# Substitutions in an antibody Fv directed at the mRNA interferase YoeB

YoeB is a bacterial toxin that cleaves mRNA. The site considered here is largely helical, with neighbouring loops and strands.

Target sequence: MPKIAELRPDLQEYIHVHGLWKKWVKAKSLFENNPFHASLNTELLEPKHRAIYSFRLDKKYRALFVYLGEEVEVFAITKHYRKS

Starting Fv: VH: EVQLVQSGAEVKKPGASVKVSCKASGYTFTSYIYHWVRQAPGQGLEWIGGIFPSSGTTYYRRKFQGRVTMTADTSTSTVYMELSSLRSEDTAVYYCARLPVDYDGGIYKFDYWGQGTLVTVSS VL: DVQVTQSPSSLSASVGDRVTITCRSSQSINRLFGFNTLSWYLHKPGKAPQLLIYDISNRASGVPDRFSGSGSGTDFTLTISSLQPEDFATYYCLQTYRGIRTFGQGTKVEIK

Predicted starting complex, target first:
Amino acid sequence: MPKIAELRPDLQEYIHVHGLWKKWVKAKSLFENNPFHASLNTELLEPKHRAIYSFRLDKKYRALFVYLGEEVEVFAITKHYRKS
Amino acid sequence: EVQLVQSGAEVKKPGASVKVSCKASGYTFTSYIYHWVRQAPGQGLEWIGGIFPSSGTTYYRRKFQGRVTMTADTSTSTVYMELSSLRSEDTAVYYCARLPVDYDGGIYKFDYWGQGTLVTVSS
Amino acid sequence: DVQVTQSPSSLSASVGDRVTITCRSSQSINRLFGFNTLSWYLHKPGKAPQLLIYDISNRASGVPDRFSGSGSGTDFTLTISSLQPEDFATYYCLQTYRGIRTFGQGTKVEIK
């Protein structure tokens, strides 16, 4: 089971500022139990050779991550692009 | 009136622990992030870490990781910092400070500070 | 490990002087996510630190317009255009980089 490394403090600030804390806790729990849980929509991003993945926090936000052996490092949290 | 009131001065021996409190009043406690900063005699300011009272989430400067614990009690609008395994170089004035929880620049400014708590570590 | 260096460490000045304090960081400020920034604080003995400038150039509420901040990348400046008696203090820059806060070592501004 992959474990997500402790979020950097700036990402913790980001999720609190944008009201995402509860969604983060839920998504992290789902991911660590099963990274392929349907609600996460986990995917390998283009270009695939960079080995950058994402999973969804909600319909708007996603976490970007890389594998570090059996651990996962989330290095960015970003809006899913949508026309507003 | 916005206030952050800290607990009184402490004298400790090396190897002991200290727990400093910071009580907020005059505003909505959970609308802020709380950080701790210290100043040793003759030295500059040093950031220790912070806590989000709404979630209990904490983050610490690497130097303090493993020795510091920050907690919050929303029922009393109080944050705490506990520093363990005290050494003489931990002698300092410890300040709590708040940051607004909003993204319009608030996260970048410590707009109110407590009065400071002197912690002295001596044999 | 972000390193933040202020210069000078101290200076002597007279009321009315223009004072310039610089702050250099080992990490360039990337504004892409809006959380990497630099601020300036004033600190007098026996008092809590006081915010002067946040997000490089914004004056905090109640801060006189003789205080200004500027800079980009790794190099930042606090300017006091006309030093007043209440401005004799120690000044600190504070860098926030990836959520970690690092103070400069301080600049003591003393009366000449």

Residues are numbered sequentially along each chain, not by an antibody convention. All structures and binding outcomes are predictions, and none has been checked by experiment. Each design is compared with the parent sequence, the best one up to that point, and its substitutions are carried forward only if it ranks higher.

## Light-chain Arg101→Tyr

Next to the parent sequence, the light-chain Arg101→Tyr design is predicted to bind worse. The arginine, in CDR-L3, forms a salt bridge with target Glu13. Tyrosine cannot supply that charge, which may explain why the design has no reliable pose.

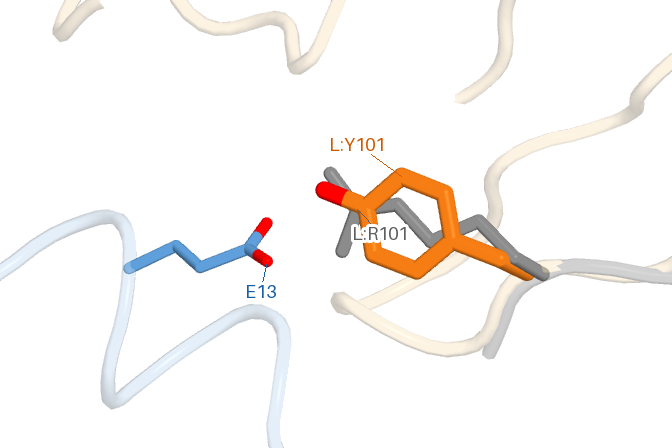
Light-chain Arg101→Tyr laid onto the parent pose, with the old side chain gray, the new one orange and target Glu13 blue. These views use one predicted model apiece and draw its polar contacts as dashes; only those that persist from model to model count as bonds in the text.

## Heavy-chain Thr57→Glu and Gly105→Tyr

With heavy-chain Thr57→Glu and Gly105→Tyr, predicted binding improves, and both enter the parent sequence. In CDR-H2, the threonine rests against target Gln12, whereas the longer glutamate reaches target Trp21. The CDR-H3 position makes no steady contact as glycine or tyrosine. The new packing may help, but neither substitution can be credited alone.

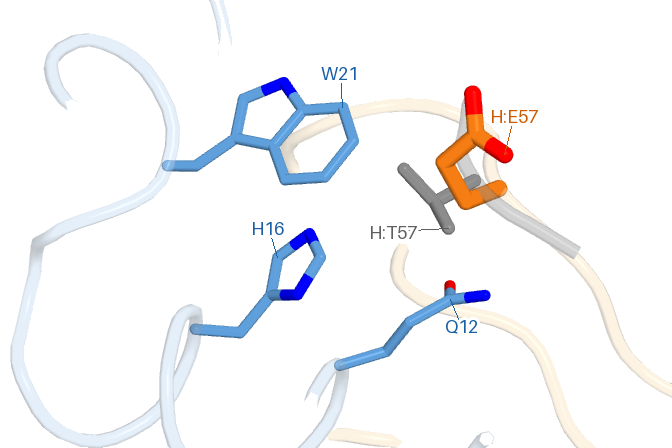
Heavy-chain Thr57→Glu with target Gln12, His16 and Trp21.

## Heavy-chain Val101→Ile and light-chain Arg98→Asn

Heavy-chain Val101→Ile with light-chain Arg98→Asn gives weaker modelled binding than the parent sequence. The valine touches target Val17, while the arginine lies against target Arg8 despite their like charges. The design cannot be placed with confidence. Lost packing or the bulkier isoleucine may outweigh any relief from repulsion.

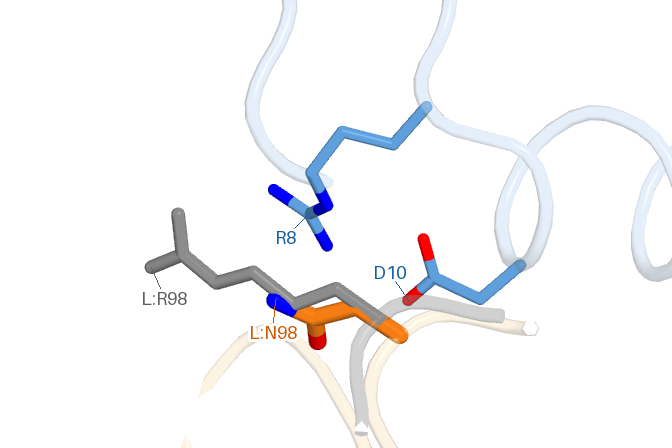
Light-chain Arg98→Asn with target Arg8 and Asp10.

## Light-chain Phe33→Met and Gly99→Ala

Set against the parent sequence, light-chain Phe33→Met with Gly99→Ala is far inferior in computed binding. The CDR-L1 phenylalanine covers target Phe75 and Ala76 and makes a backbone hydrogen bond to target Arg8; the glycine grazes target Pro9 and Asp10. No dependable pose emerges. Flexible methionine may fit the hydrophobic patch less well than a ring, or the alanine methyl may crowd CDR-L3.

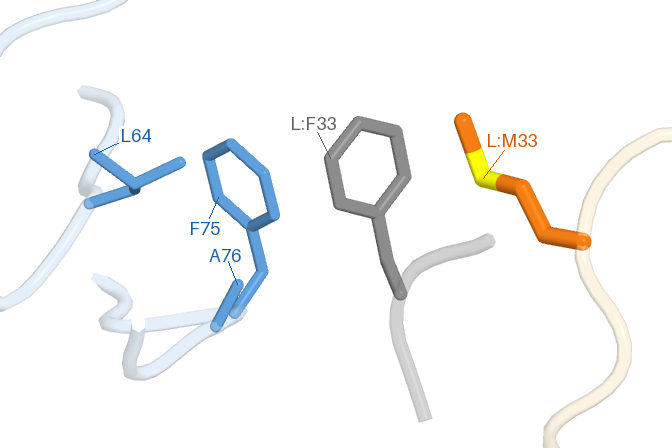
Light-chain Phe33→Met laid onto the parent pose, with target Leu64, Phe75 and Ala76.

## Heavy-chain Ile33→Tyr

Heavy-chain Ile33→Tyr is expected to lower affinity greatly. The CDR-H1 isoleucine sits against target Glu13, and the tyrosine design has no trustworthy pose. There is probably too little room beside the helix for a large ring.

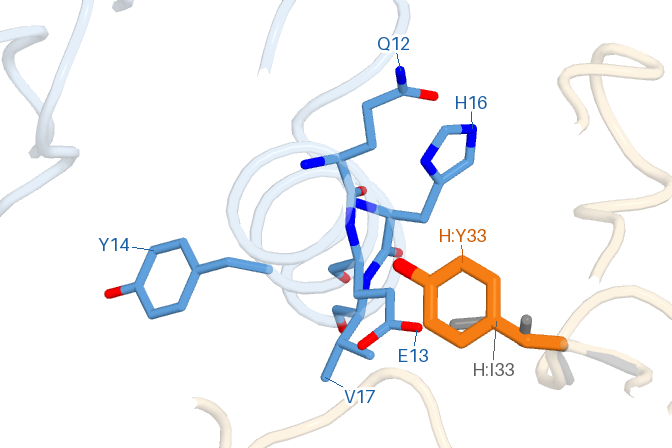
Heavy-chain Ile33→Tyr laid onto the parent pose, with target Gln12, Glu13, Tyr14, His16 and Val17.

## Heavy-chain Val101→Tyr and light-chain Gly99→Tyr

The design with heavy-chain Val101→Tyr and light-chain Gly99→Tyr is predicted to bind far worse than the parent sequence. Large rings replace small residues beside target Val17, Pro9 and Asp10, and the pose becomes uncertain. Every enlargement tried at these positions accompanies a loss, which suggests crowding, although none is tested singly.

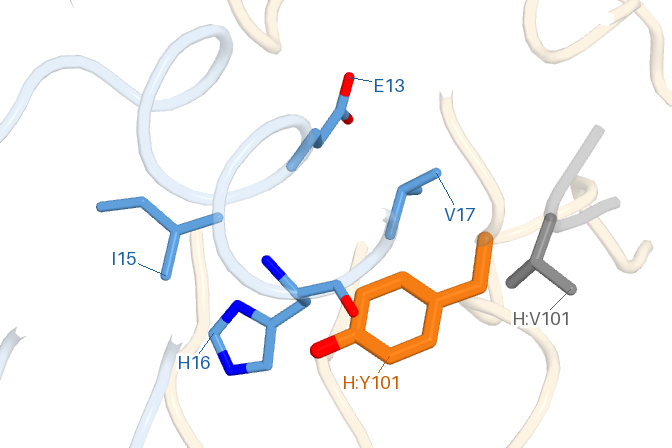
Heavy-chain Val101→Tyr laid onto the parent pose, with target Glu13, Ile15, His16 and Val17.

## Light-chain Gly34→Arg

With light-chain Gly34→Arg, predicted binding weakens. This CDR-L1 glycine only brushes target Arg8 and Asp10. Arginine could in principle pair with the aspartate, but no reliable pose supports this. Repulsion from target Arg8, or loss of glycine's backbone freedom, may be responsible.

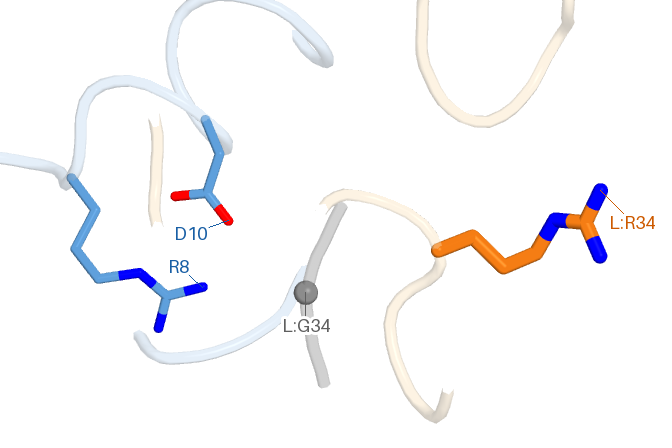
Light-chain Gly34→Arg laid onto the parent pose, with target Arg8 and Asp10.

## Heavy-chain Ser55→Asn

Heavy-chain Ser55→Asn gives much weaker modelled binding than the parent sequence. The CDR-H2 serine hydrogen-bonds to target His16 and nestles against both it and target Trp21. Asparagine is also polar, yet the design cannot be placed securely, suggesting that a short hydroxyl fits where a larger amide does not.

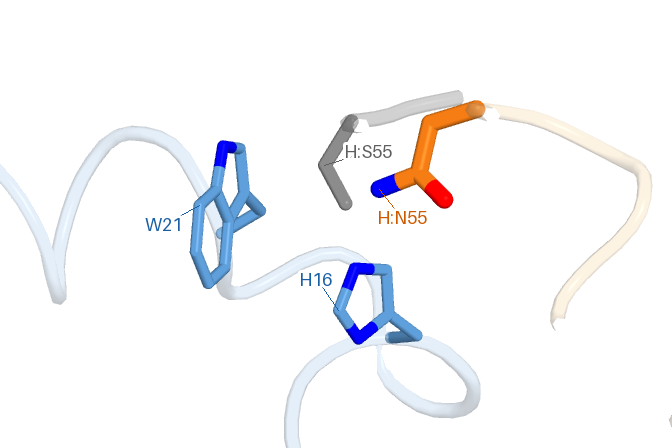
Heavy-chain Ser55→Asn with target His16 and Trp21.

## Heavy-chain Phe52→Tyr and light-chain Phe35→Arg

Against the parent sequence, heavy-chain Phe52→Tyr with light-chain Phe35→Arg is far inferior in computed binding. The heavy-chain ring lies across target Gln12, Glu13 and His16. The light-chain residue contacts target Asp10 and Tyr14, with a backbone hydrogen bond to the former. The new contacts are unresolved; an ill-fitting hydroxyl or lost aromatic packing could each explain the result.

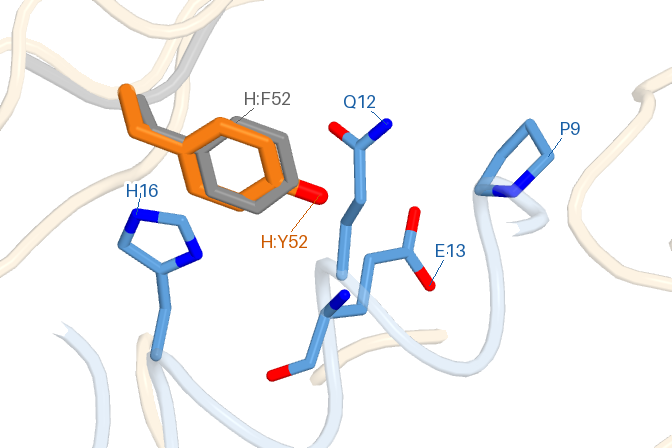
Heavy-chain Phe52→Tyr with target Pro9, Gln12, Glu13 and His16.

## Heavy-chain Gly106→Asp

Heavy-chain Gly106→Asp is expected to raise affinity greatly and joins the parent sequence. The CDR-H3 glycine has no stable contact, whereas aspartate hydrogen-bonds to target His18 and forms a salt bridge with target Lys79. Heavy-chain Asp102 gains backbone hydrogen bonds to target Val17 and His18, and heavy-chain Tyr103 trades packing on that histidine for a backbone bond. The carboxylate appears to anchor the loop, outweighing the loss of light-chain contacts with target Arg8 and Asp10.

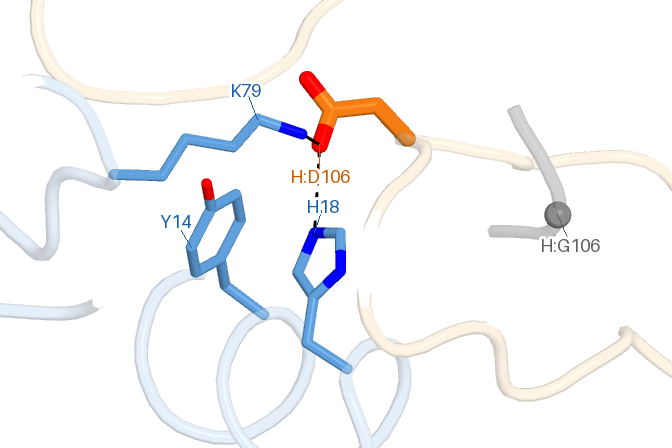
Heavy-chain Gly106→Asp, the old binder laid onto the new pose, with target Tyr14, His18 and Lys79.

## Heavy-chain Asp102→Gly

Next to the parent sequence, the heavy-chain Asp102→Gly design is predicted to bind far worse. Backbone hydrogen bonds to target Val17 and His18 give way to a glancing contact with the valine, and heavy-chain Tyr103 loses its hold on target Leu20 and Asp58. Glycine's flexibility probably loosens the loop, so even backbone contacts can depend on the side chain.

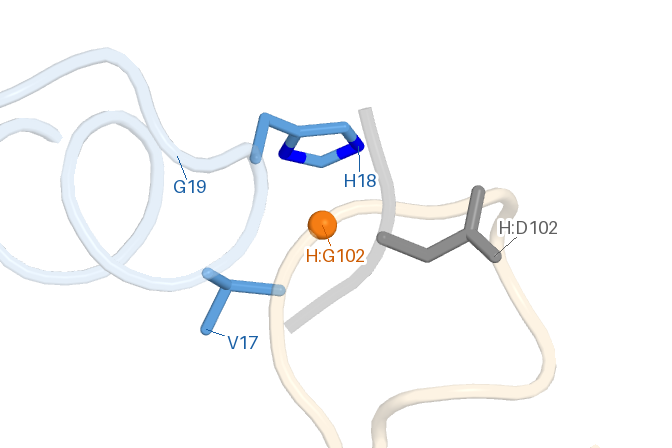
Heavy-chain Asp102→Gly with target Val17, His18 and Gly19.

## Light-chain Thr96→Asn

With light-chain Thr96→Asn, predicted binding improves, and the substitution is kept. The CDR-L3 threonine has no consistent contact, and asparagine only skims target Glu13, while heavy-chain Tyr59 loses its packing against target Pro9. These contacts do not explain the gain.

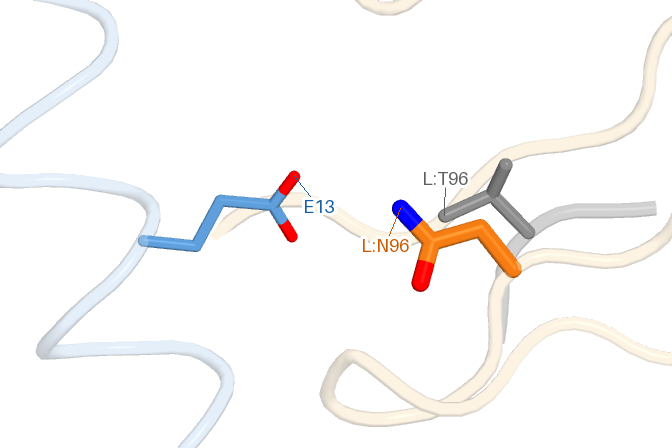
Light-chain Thr96→Asn with target Glu13.

## Heavy-chain Pro100→Leu

Heavy-chain Pro100→Leu gives weaker modelled binding than the parent sequence. Proline lightly touches target Val17; leucine makes no steady contact, and the pose shifts. Among other changes, heavy-chain Ile33 moves from target His16 and Val17 to Glu13, and heavy-chain Glu57 loses a hydrogen bond to target Gln12. Proline's rigidity may help position CDR-H3.

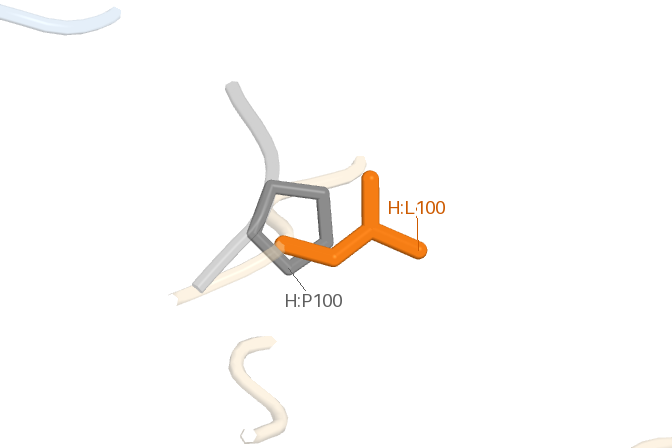
Heavy-chain Pro100→Leu, the old binder laid onto the new pose, with no target residue close enough to draw.

## Heavy-chain Phe52→Lys and Asp106→Leu

Compared with the parent sequence, heavy-chain Phe52→Lys with Asp106→Leu is far inferior in computed binding. The pair removes both the ring lying on the target helix and the carboxylate holding target His18 and Lys79, leaving no credible pose. Either loss could be costly, but their shares cannot be separated.

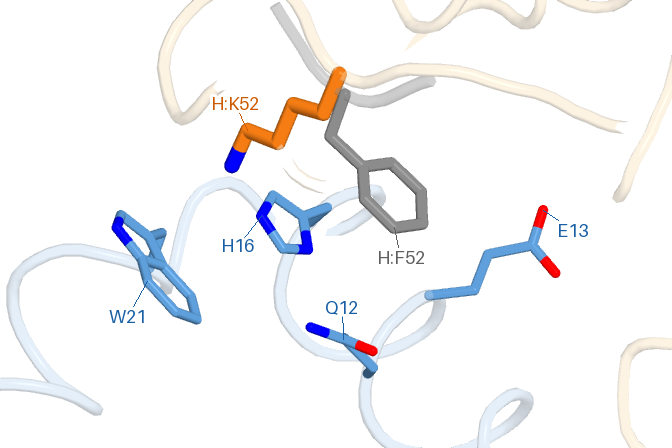
Heavy-chain Phe52→Lys laid onto the parent pose, with target Gln12, Glu13, His16 and Trp21.

## Heavy-chain Tyr103→Ser

Heavy-chain Tyr103→Ser is expected to lower affinity greatly. The tyrosine fits against target Leu20, Asp58, Lys60 and Tyr61 and hydrogen-bonds to the aspartate. Serine keeps the backbone bonds to target His18 and Tyr61 and adds one to target Val17, but the ring's contacts vanish, as does the salt bridge to target Lys79. The contacts gained apparently cannot compensate.

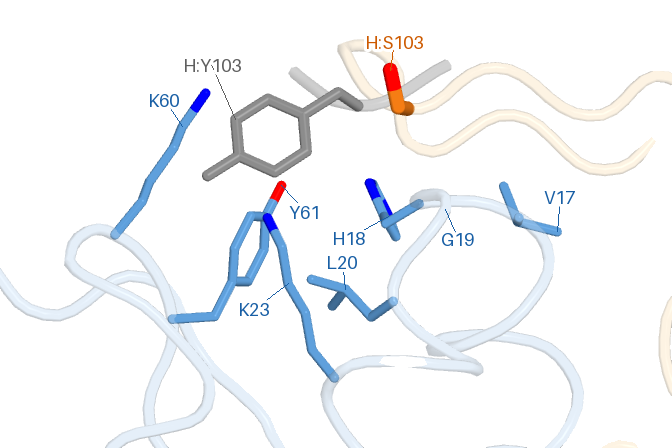
Heavy-chain Tyr103→Ser with target residues including Val17, His18, Leu20, Lys60 and Tyr61.

## Heavy-chain Thr57→Glu, Gly105→Tyr and Gly106→Asp with light-chain Thr96→Asn

The highest-ranked design combines these four substitutions. Its interface is modelled with confidence, and it is predicted to bind far better than the starting Fv.

Final sequence: VH: EVQLVQSGAEVKKPGASVKVSCKASGYTFTSYIYHWVRQAPGQGLEWIGGIFPSSGETYYRRKFQGRVTMTADTSTSTVYMELSSLRSEDTAVYYCARLPVDYDYDIYKFDYWGQGTLVTVSS VL: DVQVTQSPSSLSASVGDRVTITCRSSQSINRLFGFNTLSWYLHKPGKAPQLLIYDISNRASGVPDRFSGSGSGTDFTLTISSLQPEDFATYYCLQNYRGIRTFGQGTKVEIK

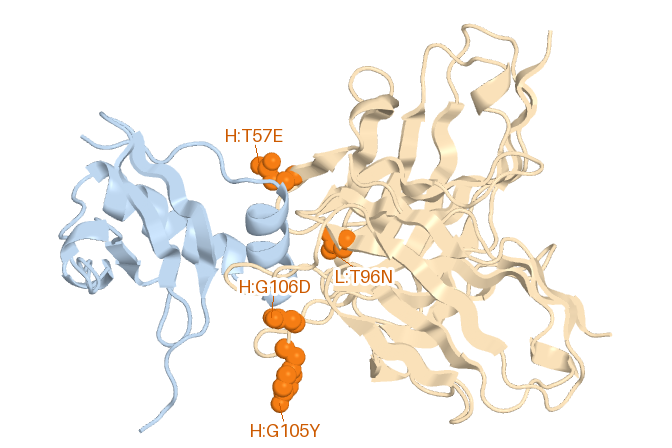
The final complex, with the target pale blue, the binder pale orange and side chains that differ from the start as orange spheres.

In CDR-H3, the predictions favor an acidic heavy-chain Asp106 facing target His18 and Lys79, an aromatic heavy-chain Tyr103, and heavy-chain Asp102 and Pro100, which appear to hold the loop in shape. Heavy-chain Asp104 adds a salt bridge with target Lys60. Along the helix, they favor a small hydroxyl at heavy-chain Ser55, an aliphatic heavy-chain Ile33, and a positive light-chain Arg101 opposite target Glu13. Light-chain Asn96 is preferred for no evident structural reason.

Paired substitutions lend less direct support to heavy-chain Glu57 and to the rings of heavy-chain Phe52 and light-chain Phe33 and Phe35. Overall, the predictions favor matching the target's charges and preserving its aromatic partners, while avoiding extra bulk close to the helix and substitutions likely to loosen CDR-H3.